# Mutating a minibinder against an Erythrobacter Rossmann fold protein

The target is a Rossmann fold domain-containing protein from Erythrobacter.

Target sequence: MAEQVVQTIGDLHESSLAAAKAFFDDHYDRTLELLGGENVKSLVIALPAAGPDHDDWRRTLARDLARAQTPKRVNVMGASNPDAAQEMLTYLRNAPGVTGQYLAAHE

Starting binder: MTLVYQRKYSKSKLPQFKKVAKEFAKKYGIKVKVREGKVGDISMEFPESYTILESARIDEKLAKRVKRILAQ

Every structure and every change in binding described here is a computed prediction, not a measurement.

## The binder's first strand and its surroundings

Problem: Before K8N and D41N go on the order sheet, are they predicted to hurt binding?

Solution: No, they are essentially neutral. The binder's loop residue Lys8 forms a salt bridge with target Asp26, and Asn8 substitutes a hydrogen bond. Position 41, on strand 3, only grazes the target either way. The starting design remains the incumbent.

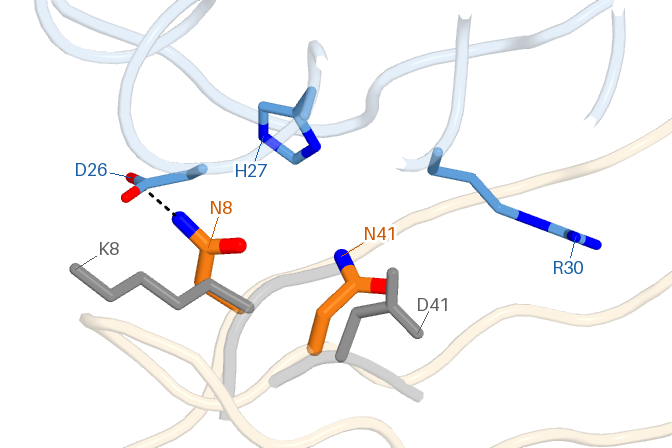
K8N and D41N near target Asp26, His27 and Arg30, with old side chains gray, new ones orange and target residues blue. Here and below, any dashes link polar atoms that lie close in one sampled model; the text counts only contacts that most of the models share.

Problem: Is the candidate with T2I and Q6F predicted to be a stronger or weaker binder than the incumbent?

Solution: Weaker, with no reliable pose. Both positions pair backbone to backbone with the target's strand, and binder Gln6 also hydrogen bonds to target Gln7 and His27. Phenylalanine cannot make those side-chain bonds, which may explain the loss.

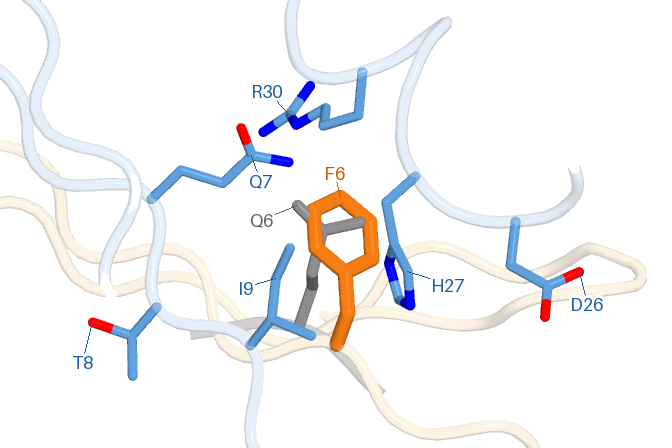
Q6F with target Gln7, His27 and Arg30.

Problem: Do K8H and I52V make this a weaker binder in the model?

Solution: Yes, weaker, and its placement is uncertain. Histidine is a poor substitute in the salt bridge to target Asp26, while valine shortens a helix 2 side chain resting on target Pro82, Gln86 and Leu89. Either could be responsible.

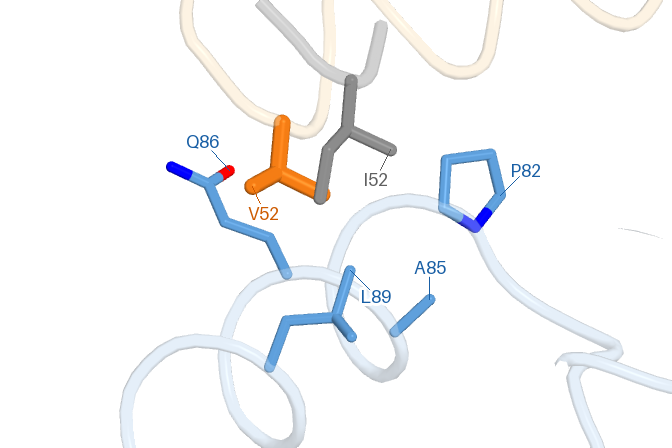
I52V beside target Pro82, Gln86 and Leu89.

Problem: Do Q6E, E48D and E60D compromise predicted binding?

Solution: They don't; they strengthen it greatly. Binder Glu6 keeps the hydrogen bonds to target Gln7 and His27 and brings negative charge beside Arg30. However, the binder's loop residue 48 trades a salt bridge with target Arg93 for a like-charge approach to Glu3, and position 60 has no lasting contact. The contacts don't explain so large a gain. This candidate becomes the incumbent.

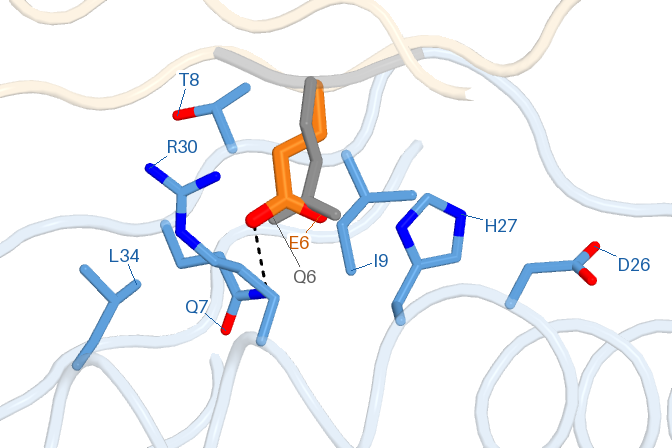
Q6E among target Gln7, His27 and Arg30.

Problem: A basic question: what do V4T and E6Q do to predicted affinity?

Solution: They raise it, and both carry forward. Binder Thr4, branched like valine, keeps the backbone pairing with target Val6 and Thr8. The restored Gln6 bonds to target Gln7, so a charge there appears unnecessary. Elsewhere, binder Asp41 gains a salt bridge with target Arg30.

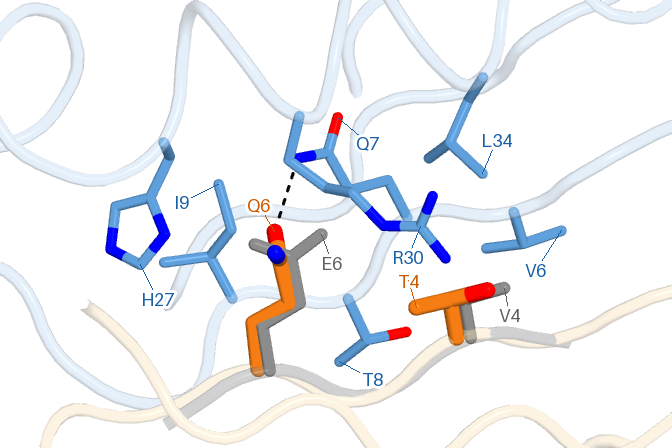
E6Q and V4T beside target Val6, Gln7, Thr8 and Arg30.

Problem: Before I order L3I and D60E, are they expected to hurt binding?

Solution: Yes, binding suffers badly, and no dependable pose emerges. In the incumbent, Leu3 rests on target Val6 and Asp60 on target Pro82. Altered branching or extra length could spoil those fits, though both changes are conservative.

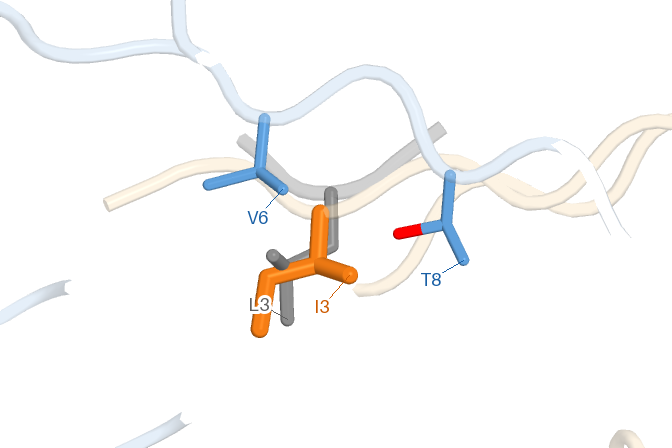
L3I next to target Val6 and Thr8.

Problem: With T2I and T4V, is the modelled binder stronger or weaker than the incumbent?

Solution: Much weaker, without a trustworthy pose. Both binder threonines pair with the target's strand, and Thr2 also hydrogen bonds to target Glu3. The candidate removes their hydroxyls, but earlier incumbents had Val4, so the size of the drop is hard to explain.

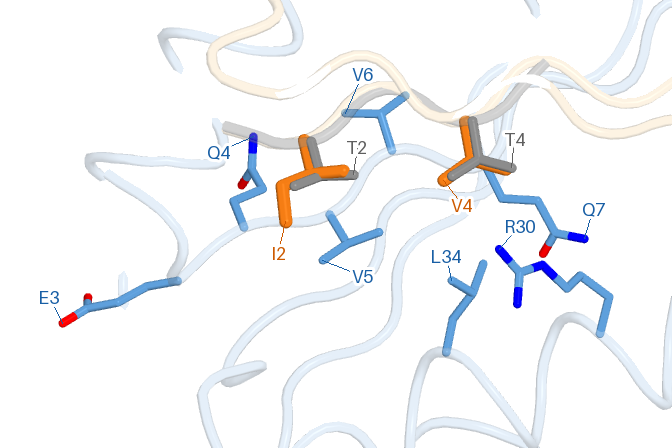
T4V and T2I along target Glu3, Gln4, Val5 and Val6.

## Helix 2 and the binder's sheet

Problem: Do I52E and D60N weaken predicted binding?

Solution: Yes, greatly, and the binder docks differently. Its Ile52 lies against target Gln86, Leu89, Thr90 and Arg93. Glu52 instead hydrogen bonds to target Gln4 and Gln86 and forms a salt bridge with Arg93, while Asn60 leaves Pro82. New polar contacts may count for little when the original arrangement is lost.

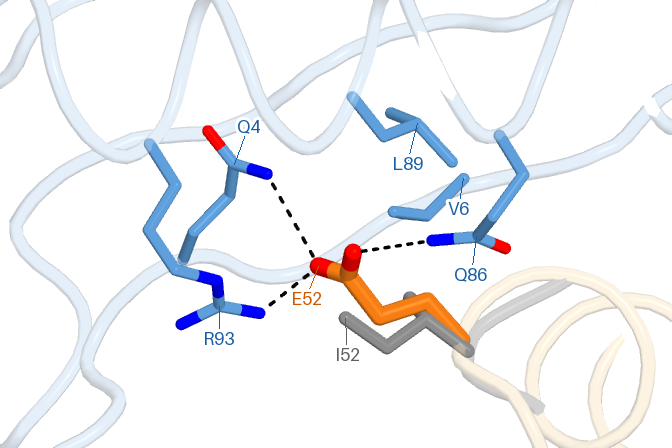
I52E with target Gln4, Gln86, Leu89 and Arg93, the old binder overlaid on the new pose.

Problem: Tell me whether Y5V and Q6N compromise binding in the model.

Solution: Yes, severely, leaving the pose unresolved. Binder Tyr5 covers target Thr8 and Gly10, and Gln6 reaches target Gln7 and Arg30. Both replacements are shorter and plausibly fall short of these partners.

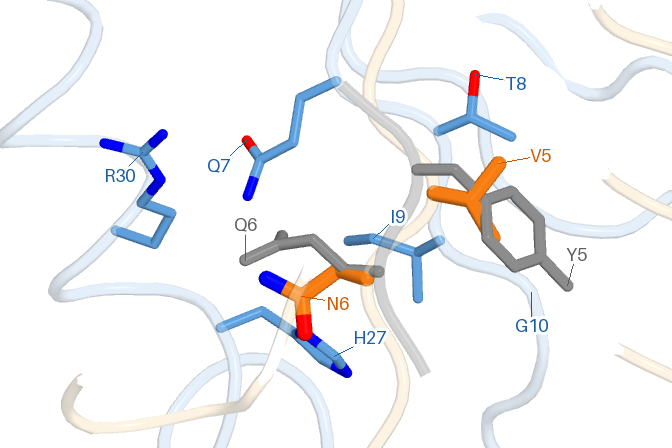
Q6N and Y5V near target Gln7, Thr8, Gly10 and Arg30, the candidate overlaid on the incumbent's pose.

Problem: What do R35N and L53D do to computed affinity?

Solution: They reduce it sharply, and the pose shifts. Arg35, on the binder's strand 2, forms a salt bridge with target Glu33 that asparagine cannot. Binder position 53 leaves target Gln86 and puts its new negative charge near Glu33, probably an unfavorable meeting.

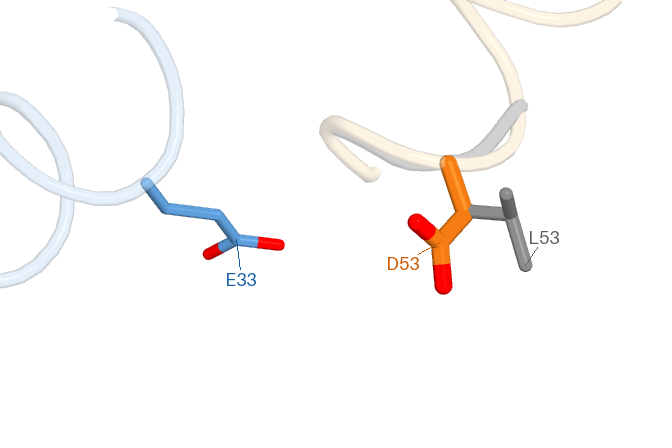
L53D near target Glu33, the old binder overlaid on the new pose.

Problem: Before I52T and L53D go on the order sheet, should I expect them to hurt binding?

Solution: No, they are predicted to be about neutral, so the incumbent stays. Binder Thr52 still touches target Leu89 and Thr90 and hydrogen bonds to Arg93, while Asp53 bonds to Thr90. This patch seems to accept polar groups, and Asp53 alone is unlikely to explain the previous result.

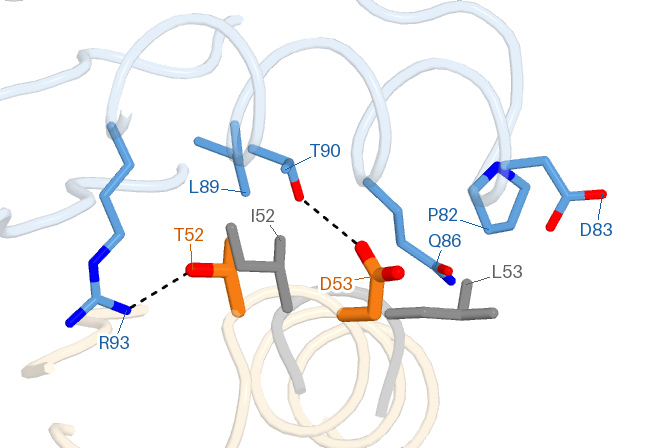
I52T and L53D facing target Gln86, Leu89, Thr90 and Arg93.

Problem: Is the T2I, A56L candidate a stronger or weaker predicted binder than the incumbent?

Solution: Stronger, and it takes over. Binder Ala56 touches only target Pro82, whereas Leu56 also reaches Ala85, Gln86 and Leu89, probably filling space between the helices. Ile2 gives up the bond to target Glu3 but keeps its backbone pairing and leans on Val5. Neither mutation can claim sole credit, but Ile2 is evidently tolerable in this setting.

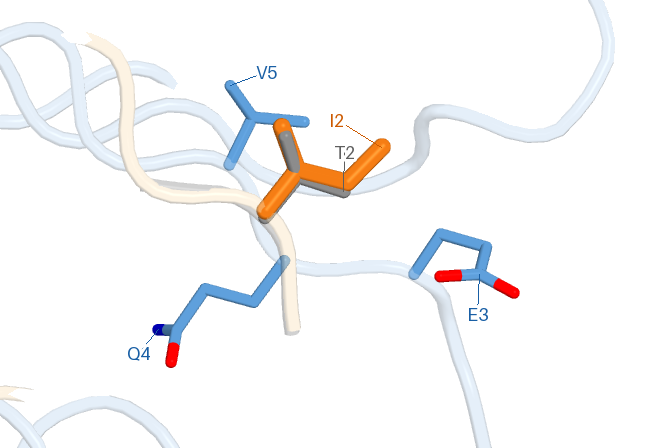
T2I beside target Glu3, Gln4 and Val5.

Problem: Do D41Y, I52V and L56W make the modelled binder weaker?

Solution: Yes, far weaker. Binder Tyr41 touches target Arg30 but cannot keep the salt bridge, and Val52 loses target Leu89 and Arg93. Trp56 lies over target Ala79 through Pro82, away from Ala85 and Leu89, suggesting it is too bulky for leucine's niche.

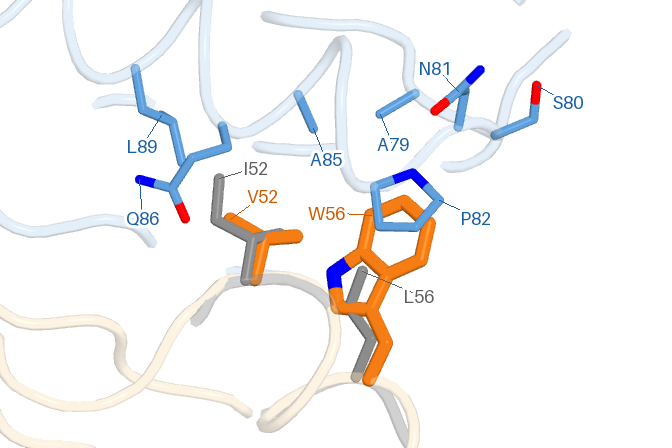
L56W and I52V along target Ala79 to Pro82, Gln86 and Leu89, the old binder overlaid on the new pose.

## Around the target's strand and Arg30

Problem: Do I2L and Q6D compromise computed binding?

Solution: Yes, heavily, and the model cannot settle on a pose. Leucine suits a strand less well than the binder's Ile2, which sits on target Val5. Aspartate may be too short to reach target Gln7 and His27 from binder position 6. Charge is a less likely culprit, since glutamate was accepted there.

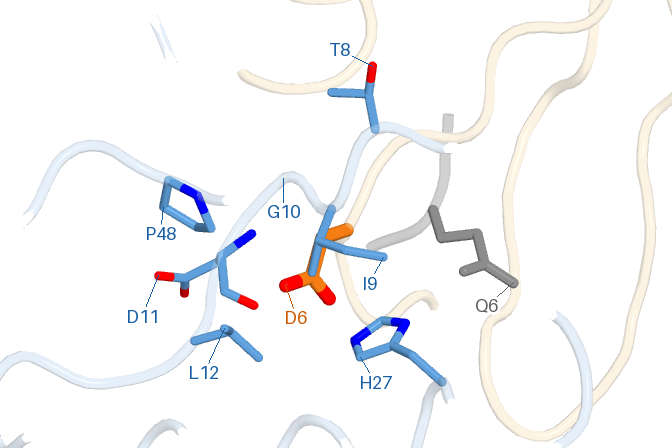
Q6D near target Thr8, Gly10 and His27, the candidate overlaid on the incumbent's pose.

Problem: What do T4Y, S43Q and L53Y do to predicted affinity?

Solution: They reduce it greatly, with no credible pose. Binder Thr4 pairs with the target's strand and touches Leu34, Ser43 skims target Arg30, and Leu53 lies on target Pro82, Asp83 and Gln86. Every replacement is larger, so crowding is a reasonable guess.

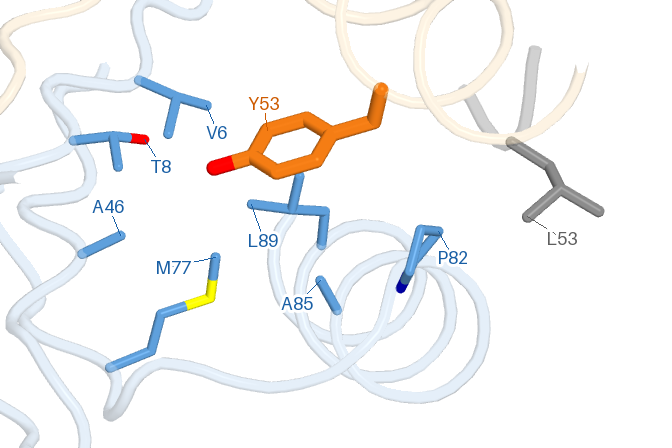
L53Y with target Pro82, Ala85 and Leu89, the candidate overlaid on the incumbent's pose.

Problem: Before I add D59E to the order, is it predicted to hurt binding?

Solution: No, it actually helps. On the binder's helix 2, Asp59 hardly reaches target Thr8, whereas Glu59 rests against it and forms a hydrogen bond. This mutation comes alone, so it earns the credit, probably through its extra methylene of reach. It joins the incumbent.

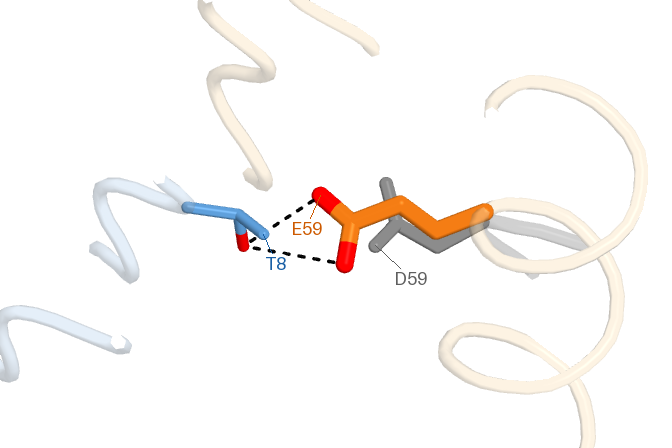
D59E beside target Thr8.

Problem: Are G40L and E59M expected to give a stronger or weaker binder?

Solution: Neither; it is about on par, and the incumbent stays. Binder position 40, on strand 3, makes no persistent contact before or after, and Met59 lets go of target Thr8. Binder Thr4 regains target Leu34, and Gln6 gains Gln7 and Ile9 packing, perhaps compensating. The Thr8 bond looks dispensable here.

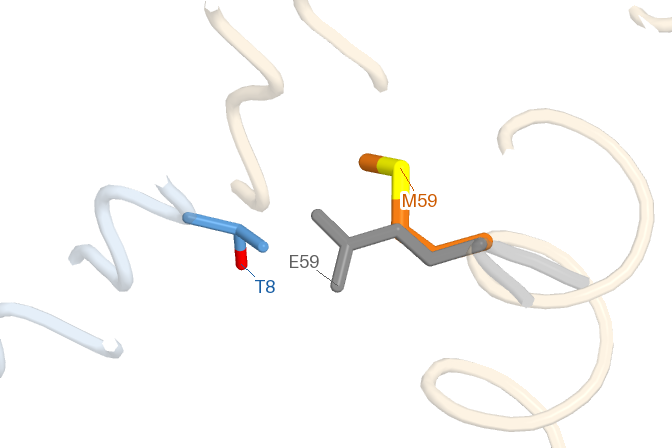
E59M near target Thr8.

Problem: Do R35L and D41R make this a weaker binder, by prediction?

Solution: Yes, weaker. Binder Leu35 loses the salt bridge to target Glu33. Arg41 takes that bridge over, but it faces target Arg30 with a like charge where Asp41 had an opposite one. Losing that attraction plausibly contributes.

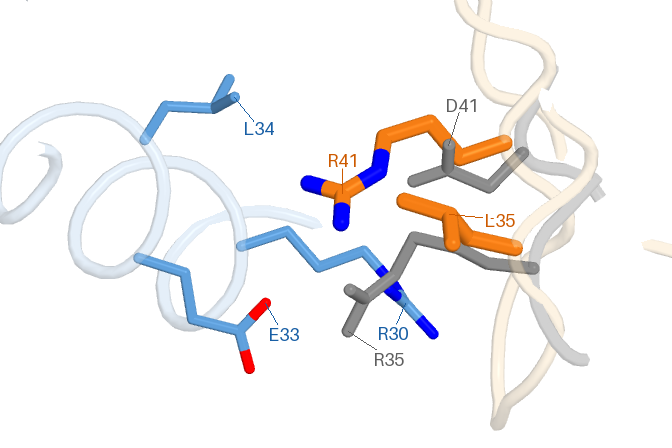
D41R and R35L opposite target Arg30, Glu33 and Leu34.

Problem: Tell me if Q6H and I52V compromise predicted binding.

Solution: Yes, binding is compromised. Binder His6 keeps the backbone pairing but loses the hydrogen bonds to target Gln7 and His27, while Val52 no longer reaches target Arg93. Either loss could matter.

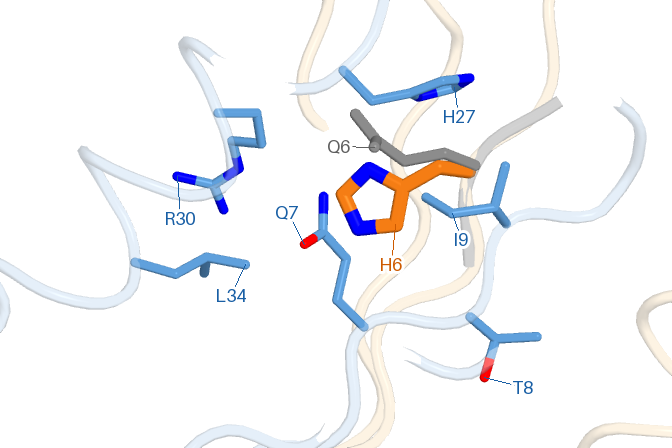
Q6H among target Gln7, Ile9, His27 and Arg30.

## The whole interface

The best design is the incumbent left by D59E. It differs from the start by T2I, V4T, E48D, A56L, D59E and E60D, and is predicted to bind far better, with a confidently modelled interface.

Final binder: MILTYQRKYSKSKLPQFKKVAKEFAKKYGIKVKVREGKVGDISMEFPDSYTILESLRIEDKLAKRVKRILAQ

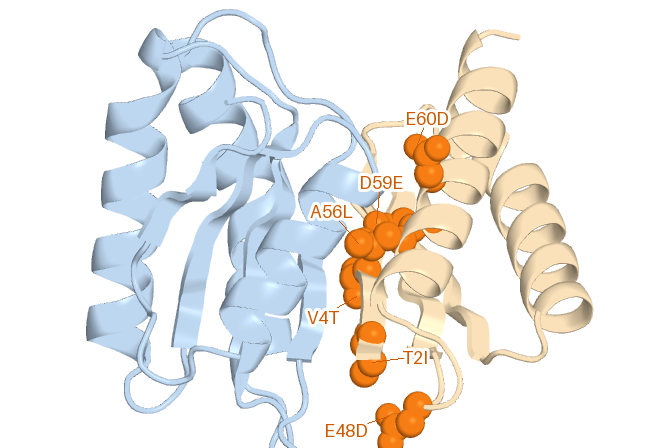
The final complex, with the target pale blue, the binder pale orange and side chains that differ from the start as orange spheres.

The predictions favor a binder whose first strand pairs with target Gln4, Val6, Thr8 and Gly10. Branched Ile2 and Thr4 suit that strand, with Leu3 and Tyr5 covering the target's side chains. Binder position 6 does best with glutamine or glutamate, long and polar enough to bond to target Gln7 and His27. Every candidate with a shorter or aromatic residue there fares worse, though each carries another mutation.

On the binder's helix 2, the predictions favor medium-sized hydrophobic residues, Ile52, Leu53 and Leu56, against the target's helix from Pro82 to Arg93. Thr52 with Asp53 is also tolerated. Glu59 reaches target Thr8 better than aspartate, and Asp48 and Asp60 belong to the large gain, although their individual roles are unresolved.

Around the edge, the favored design matches charges: binder Lys8 with target Asp26, Arg35 with Glu33, Asp41 with Arg30, and Arg57 with Asp83. The predictions argue against giving up the Asp41 salt bridge, against valine at position 52, and against bulky aromatics at 4, 53 or 56, all inferences from mutations tested in combination.